Interviewer: How does a small helical binder grip a site where exposed hydrophobic side chains lie among charged groups and open backbone? Our target is a CopC domain-containing protein, and the design is a 64-residue minibinder.

Target: MGVKSFIAMAILAVAPQMVWAHAHFVASTPAPGAVVERTPDKLTLRVTEGLEPIYSKLVLLDAAGQTVSTGVSSLVPGDDKTLALPIDRQLAPGVYTARWQVLSKDGHKTQGSWSFTVRP

Starting binder: GPPTGAERRAARKFRRAIREMREAAASGKFSRDELLAFFMRVLEEVENPAHARKLARVGREILQ

Here is the predicted structure of the unmutated complex.
């Protein structure tokens, strides 16, 4: 009963729960913890499930927790698992938090956040 | 199996919310932003995934 056998059994035990109604974080740009040298032209968030556009949104906060004025987030055309938030202005150097809330097409709500840094 | 009392209460609240959203939209008394805020408040409280799916569809039809 090695560690690999334990991991395989744990994966099997989760298999019925792999009917994934909830949207979970897959990837973002900037990546979590990234240090970017210039203001990105947009943020993206990819999740595991297709999203309902009306409830699903992505917003940007500065280091003080204040909402940064941006474009309005929306699903990428042809890709209902990716939200994009246009950044239509220069960001001051500092740490930023992207906060998200989504509704999957299966009717489940999830939320989360990630951070990145804009270099001086 | 048959729905519980809690499930019946949730279904009644859901049907009322749908009716109220449609009536508010049809009245012409509320801006798009006001209707969206109402929709988001209702959807925030809904726990039943089937109700959430139906609310999202109705919201898209009303708010376009």
């Amino acid at each position: 009963m090695g560690v690999k056998s334990f991991i395989a059994m744990a994966i099997l035990a989760v298999a019925p729960q792999m009917v994934w109604a909830h949207a979970h974080f897959v990837a973002s740009t900037p990546a979590p913890g990234a240090v970017v040298e210039r203001t990105p032209d947009k943020l993206t968030l990819r999740v595991t499930e297709g999203l309902e556009p009306i409830y699903s949104k992505l917003v940007l906060l500065d280091a003080a927790g204040q909402t940064v004025s941006t474009g309005v987030s929306s699903l990428v055309p042809g890709d209902d698992k990716t939200l994009a938030l246009p950044i239509d202005r220069q960001l001051a150097p500092g740490v930023y938090t992207a906060r998200w809330q989504v509704l999957s097409k299966d009717g489940h709500k999830t939320q989360g956040s990630w951070s990145f840094t804009v270099r001086p | 199996g048959p729905p519980t009392g809690a499930e019946r209460r949730a279904a009644r609240k859901f049907r009322r919310a749908i009716r109220e959203m449609r009536e508010a939209a049809a009245s012409g008394k509320f801006s798009r932003d006001e209707l969206l805020a109402f929709f988001m408040r209702v959807l925030e409280e809904v726990e039943n995934p089937a109700h959430a799916r139906k609310l999202a569809r109705v919201g898209r039809e009303i708010l376009q």

Designer: It has to cover the greasy surfaces without leaving polar groups short of partners. Every structure and binding effect here is a computer prediction, not a measurement. Each trial alters the reference, the best design so far.

Interviewer: Binder Met40, in helix 2, rests on target Tyr55. What does M40K do?

Designer: The predicted effect is about neutral, so the reference stays. Lysine only grazes target Ile54, suggesting that methionine's contact contributes little here.

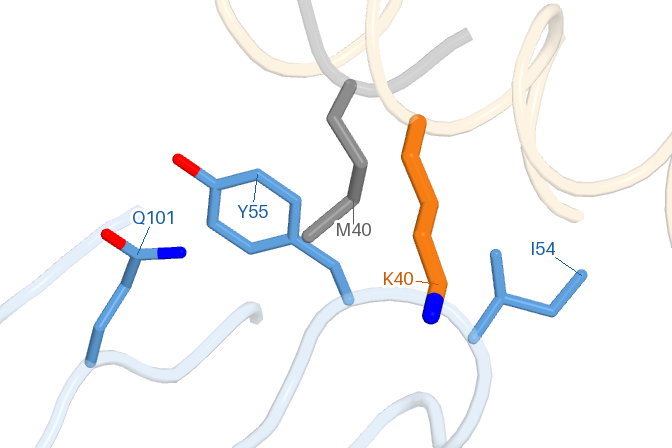
M40K, with the old side chain gray, the new one orange, and target Ile54, Tyr55 and Gln101 blue. Here and below, any dashes link polar atoms that lie close in one sampled model; only those that persist from model to model count as bonds in the text.

Interviewer: In helix 3, Ala52 touches target Gly107 and Leu63 touches target Ile54. What about A52L with L63M?

Designer: The predicted effect is strongly positive, and this becomes the reference. Leu52 reaches target Leu103 and Lys109, while Met63 has no steady partner. Leucine probably covers more nonpolar surface on the target's strands, though neither replacement is tested alone.

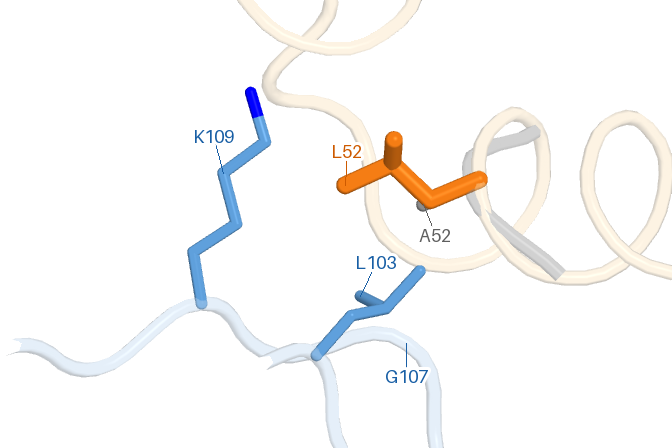
A52L beside target Leu103, Gly107 and Lys109.

Interviewer: M40L with L52N changes that leucine and Met40, which now meets target Ile54, Tyr55 and Lys57. What follows?

Designer: A negative predicted effect. Leu40 keeps only Tyr55; Asn52 touches target Leu103 and hydrogen-bonds to the Gly107 backbone. That bond may not repay the packing lost across both positions.

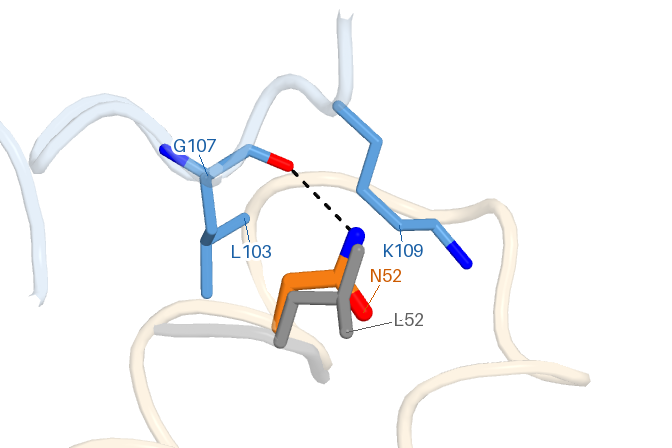
L52N beside target Leu103, Gly107 and Lys109.

Interviewer: Loop residue Val46 has a backbone hydrogen bond with target Lys109, and Pro49 in helix 3 lies against target Gly107 and His108. How do V46Q and P49N fare together?

Designer: The prediction is strongly negative. No reliable bound arrangement emerges, so contacts cannot explain it. Proline's rigidity may help shape the start of the helix.

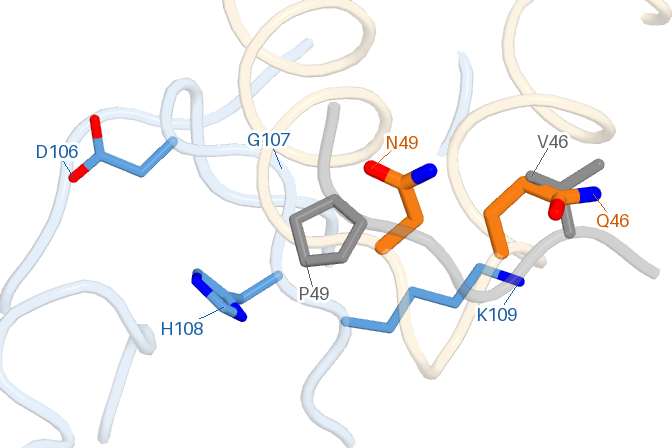
P49N and V46Q overlaid on the earlier pose, near target Gly107, His108 and Lys109.

Interviewer: In helix 2, Leu36 brushes target Ile54 and Phe39 packs against it. What about L36V with F39E?

Designer: The predicted effect is large and negative, with the binder's placement uncertain. A charge beside hydrophobic Ile54 could be costly, but valine may contribute.

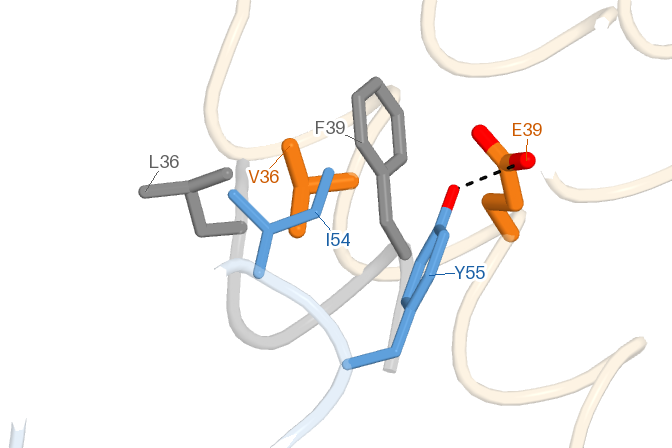
F39E and L36V near target Ile54 and Tyr55.

Interviewer: And F39N with G59S? Phe39 leans on target Ile54, which Gly59 in helix 3 scarcely reaches.

Designer: That pair is predicted to be negative. Asn39 meets target Tyr55, while Ser59 touches Ile54 and hydrogen-bonds to Tyr55. Binder Glu44 loses its backbone bond with target Lys109, so losses may outweigh gains.

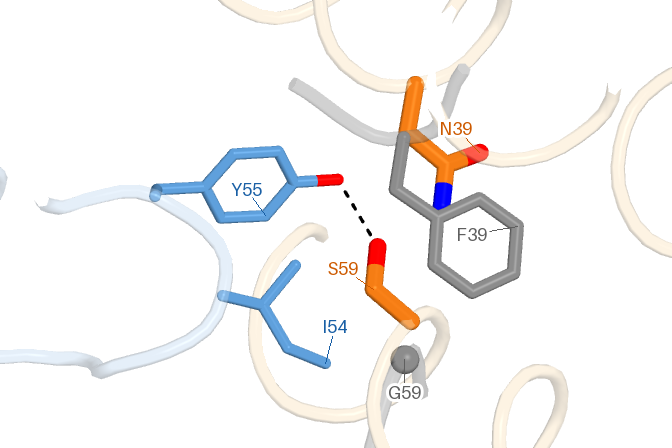
G59S and F39N near target Ile54 and Tyr55.

Interviewer: Leu43 in helix 2 covers target Ile54 and Tyr55 and has a backbone bond with Lys109. What if L43E accompanies G59W, at the glycine near Ile54?

Designer: The computed effect is strongly negative, leaving no dependable pose. Burying a carboxylate or crowding in a tryptophan could each be responsible.

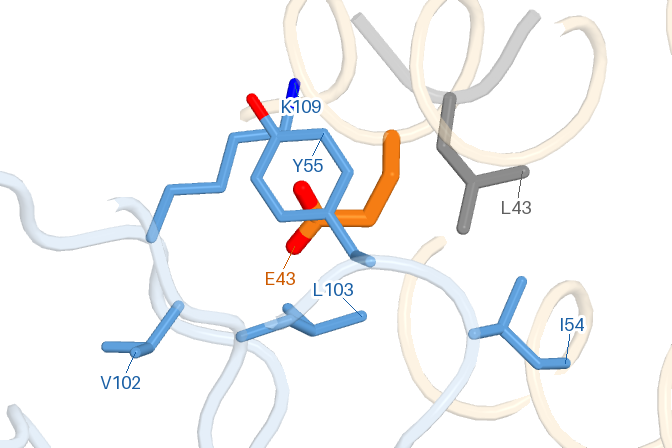
L43E overlaid on the earlier pose, near target Ile54, Tyr55, Leu103 and Lys109.

Interviewer: V46E with G59M changes the valine bonded to target Lys109 and that same glycine. The result?

Designer: Negative, in the prediction. Glu46 keeps the backbone bond without adding a salt bridge, and Met59 meets target Ile54. Binder Met40, Glu44 and Pro49 each lose some packing, perhaps because the fit shifts.

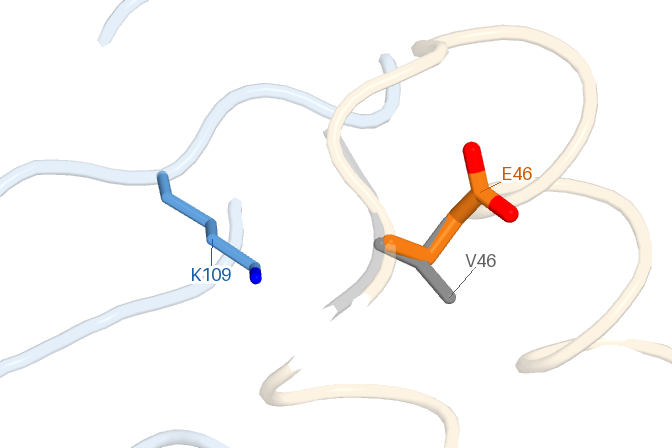
V46E beside target Lys109.

Interviewer: Met40 and Leu43 both contact target Ile54 and Tyr55. What happens with M40I and L43Q?

Designer: They have a strongly negative predicted effect. Ile40 only skims those residues; Gln43 keeps Tyr55 and the backbone bond but loses Ile54. A polar amide probably covers this patch less well than leucine.

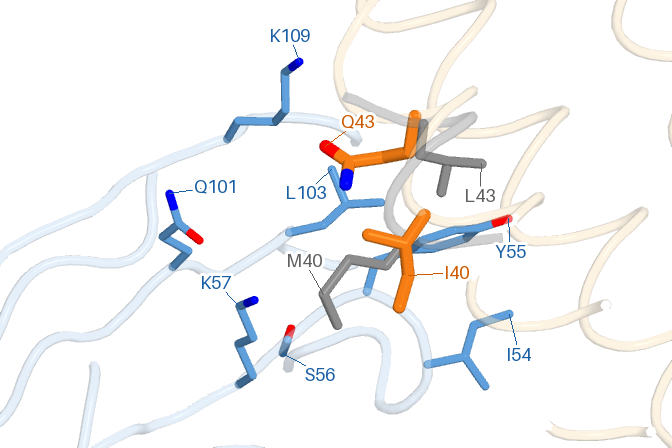
L43Q and M40I near target Ile54, Tyr55, Lys57 and Lys109.

Interviewer: Leu43 and Val46 each have a backbone bond with target Lys109. What of L43H with V46M?

Designer: The modelled effect is strongly negative. Both bonds survive, and His43 touches target Tyr55 but not Ile54. Backbone bonding apparently cannot make up for less suitable side chains.

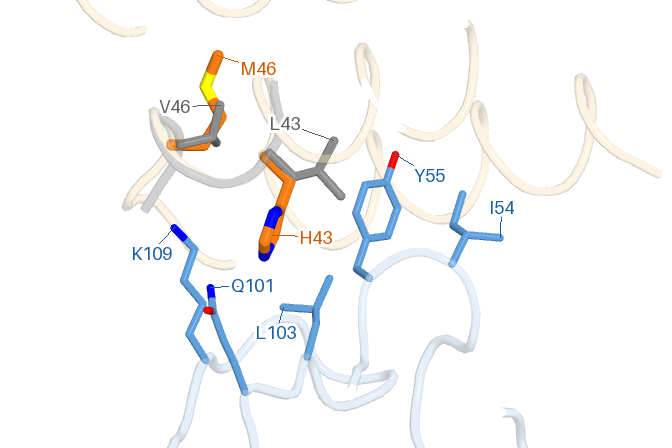
L43H and V46M near target Ile54, Tyr55, Leu103 and Lys109.

Interviewer: Ala56 in helix 3 sits against target Glu52, while Met40 spans target Ile54, Tyr55 and Lys57. How about M40G with A56K?

Designer: A large negative effect is predicted, without a trustworthy pose. Lysine might not fit despite the opposite charge nearby, and glycine might loosen helix 2.

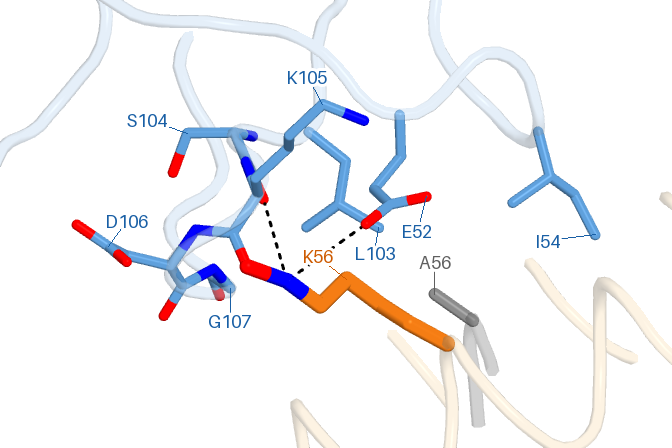
A56K near target Glu52, Ile54, Lys105 and Asp106.

Interviewer: Arg60 in helix 3 forms a salt bridge with target Glu52, and Pro49 meets target Gly107 and His108. What do P49H and R60H do?

Designer: Their predicted effect is strongly negative. His49 hydrogen-bonds to both of proline's partners, but His60 loses the bridge, and binder Arg53 loses its bond to the target Asp106 backbone. Mostly uncharged, histidine is probably a poor substitute for arginine.

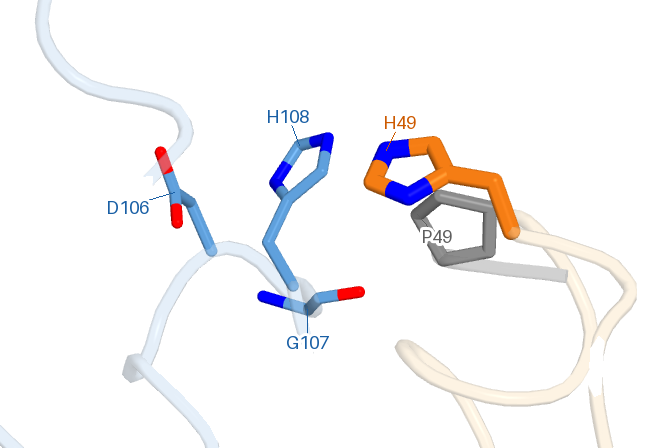
P49H beside target Asp106, Gly107 and His108.

Interviewer: What about L43H alone, replacing the leucine on target Ile54 and Tyr55?

Designer: By itself it is strongly negative in the prediction. His43 leaves both for target Leu103, Lys109 and the Gly107 backbone. This isolates position 43 and suggests that leucine's hydrophobic fit matters.

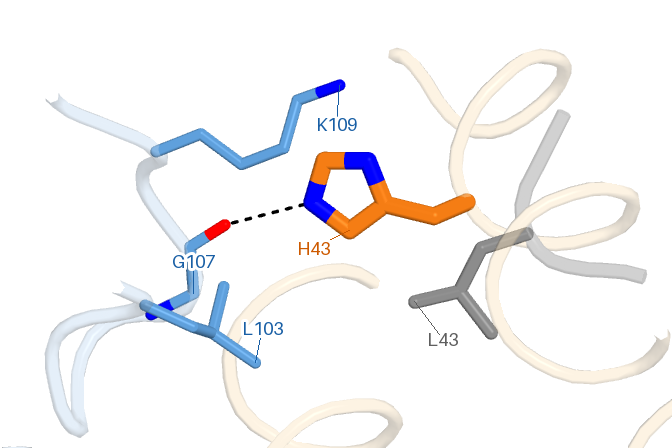
L43H, with the old binder overlaid on the new pose, near target Leu103, Gly107 and Lys109.

Interviewer: Glu44 in helix 2 hydrogen-bonds to target Tyr55 and has a backbone bond with Lys109; Phe39 contacts target Ile54. What comes of F39G with E44Q?

Designer: The predicted effect is positive, and both enter the reference. Gly39 and Gln44 hardly touch the target, but binder Leu36 gains target Tyr55, and Leu43 gains target Leu103 and Lys109. Helix 2 may settle differently, though neither replacement can claim the credit alone.

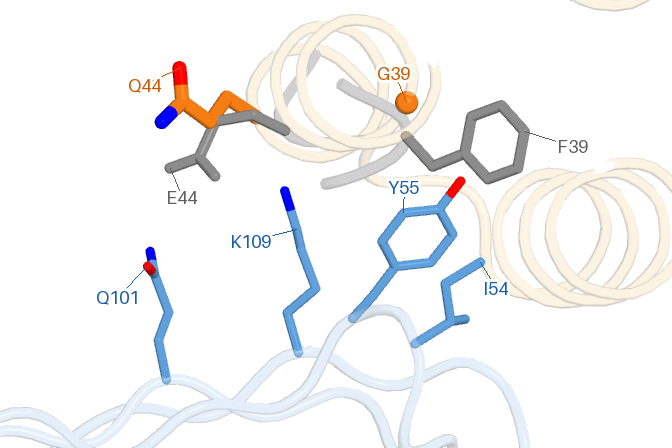
E44Q and F39G near target Ile54, Tyr55 and Lys109.

Interviewer: Gly59 now just brushes target Ile54 and Tyr55. What does G59S do here?

Designer: It has a positive predicted effect and is carried forward. Serine packs against both and hydrogen-bonds to Tyr55, plausibly filling a small gap. Its earlier setback may therefore reflect the accompanying F39N or the different surroundings.

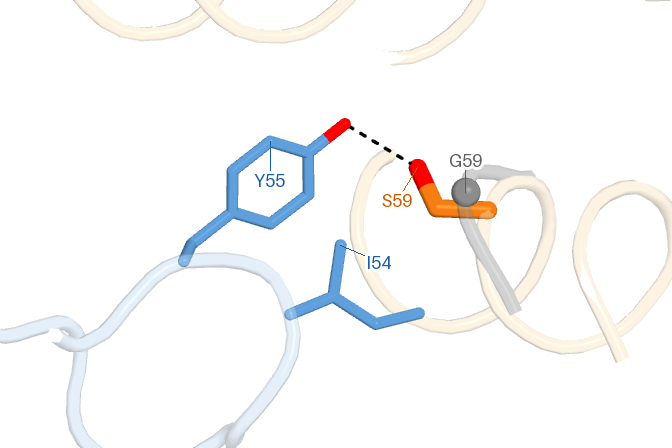
G59S beside target Ile54 and Tyr55.

Interviewer: Leu52 nestles against target Leu103, Gly107 and Lys109. And L52W?

Designer: The prediction is strongly negative, with no reliable placement. Tryptophan is probably too bulky for that space.

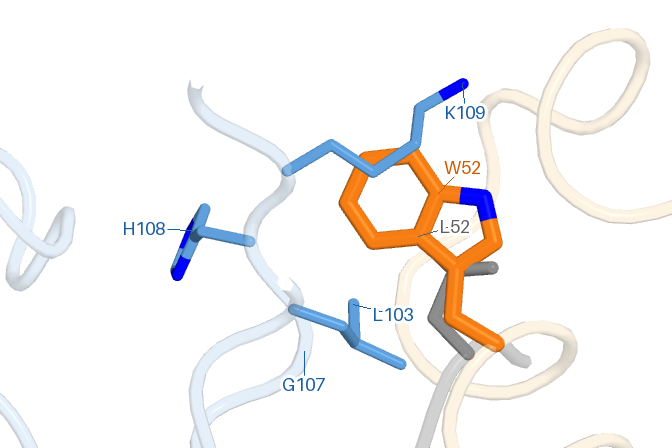
L52W near target Leu103, Gly107, His108 and Lys109.

Interviewer: L52S with R60K changes that leucine and the arginine paired with target Glu52. How does it compare?

Designer: The predicted effect is roughly neutral, so the reference stands. Lys60 preserves the salt bridge, and Ser52 hydrogen-bonds to the target Gly107 backbone. That bond may offset lost packing, so leucine is not the only workable residue here.

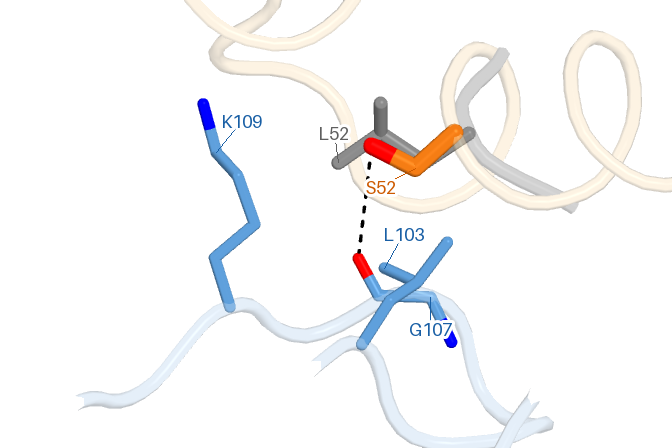
L52S beside target Leu103, Gly107 and Lys109.

Interviewer: Which design is best overall?

Designer: The one carrying F39G, E44Q, A52L, G59S and L63M, whose combined predicted effect is strongly positive relative to the start.

Its sequence: GPPTGAERRAARKFRRAIREMREAAASGKFSRDELLAFGMRVLQEVENPAHLRKLARVSREIMQ

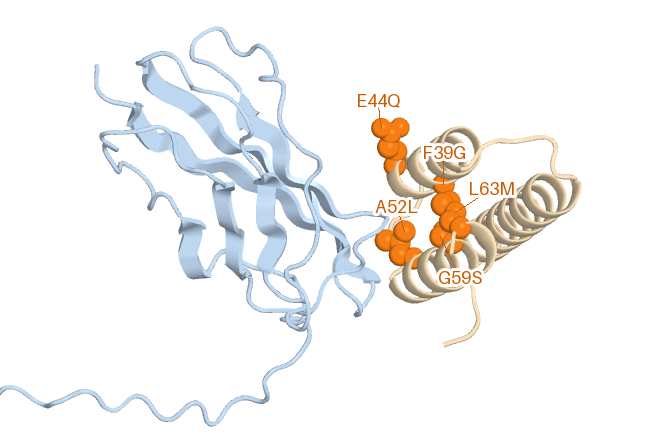
The final complex, with the target pale blue, the binder pale orange and side chains that differ from the start as orange spheres.

Interviewer: So what does this target want from a binder?

Designer: The predictions favor a hydrophobic center, with binder Leu43 against target Tyr55, Leu103 and Lys109, and binder Leu36, Met40 and Leu55 also around that tyrosine. They favor a small hydrogen-bonding serine at 59 and leucine at 52, although serine there is tolerated alongside Lys60.

Around that center, the favored design keeps a positive charge at 60 for target Glu52, Pro49 against target Gly107 and His108, and Arg53 bonded to the target Asp106 backbone. It holds target Lys109 through backbone bonds from Leu43 and Val46 and a salt bridge from Glu47.

The predictions most clearly disfavor histidine at 43 and tryptophan at 52. Paired replacements also caution against other polar residues at 43, polar ones at 39, bulk at 56 or 59, and losing Pro49 or the charge at 60.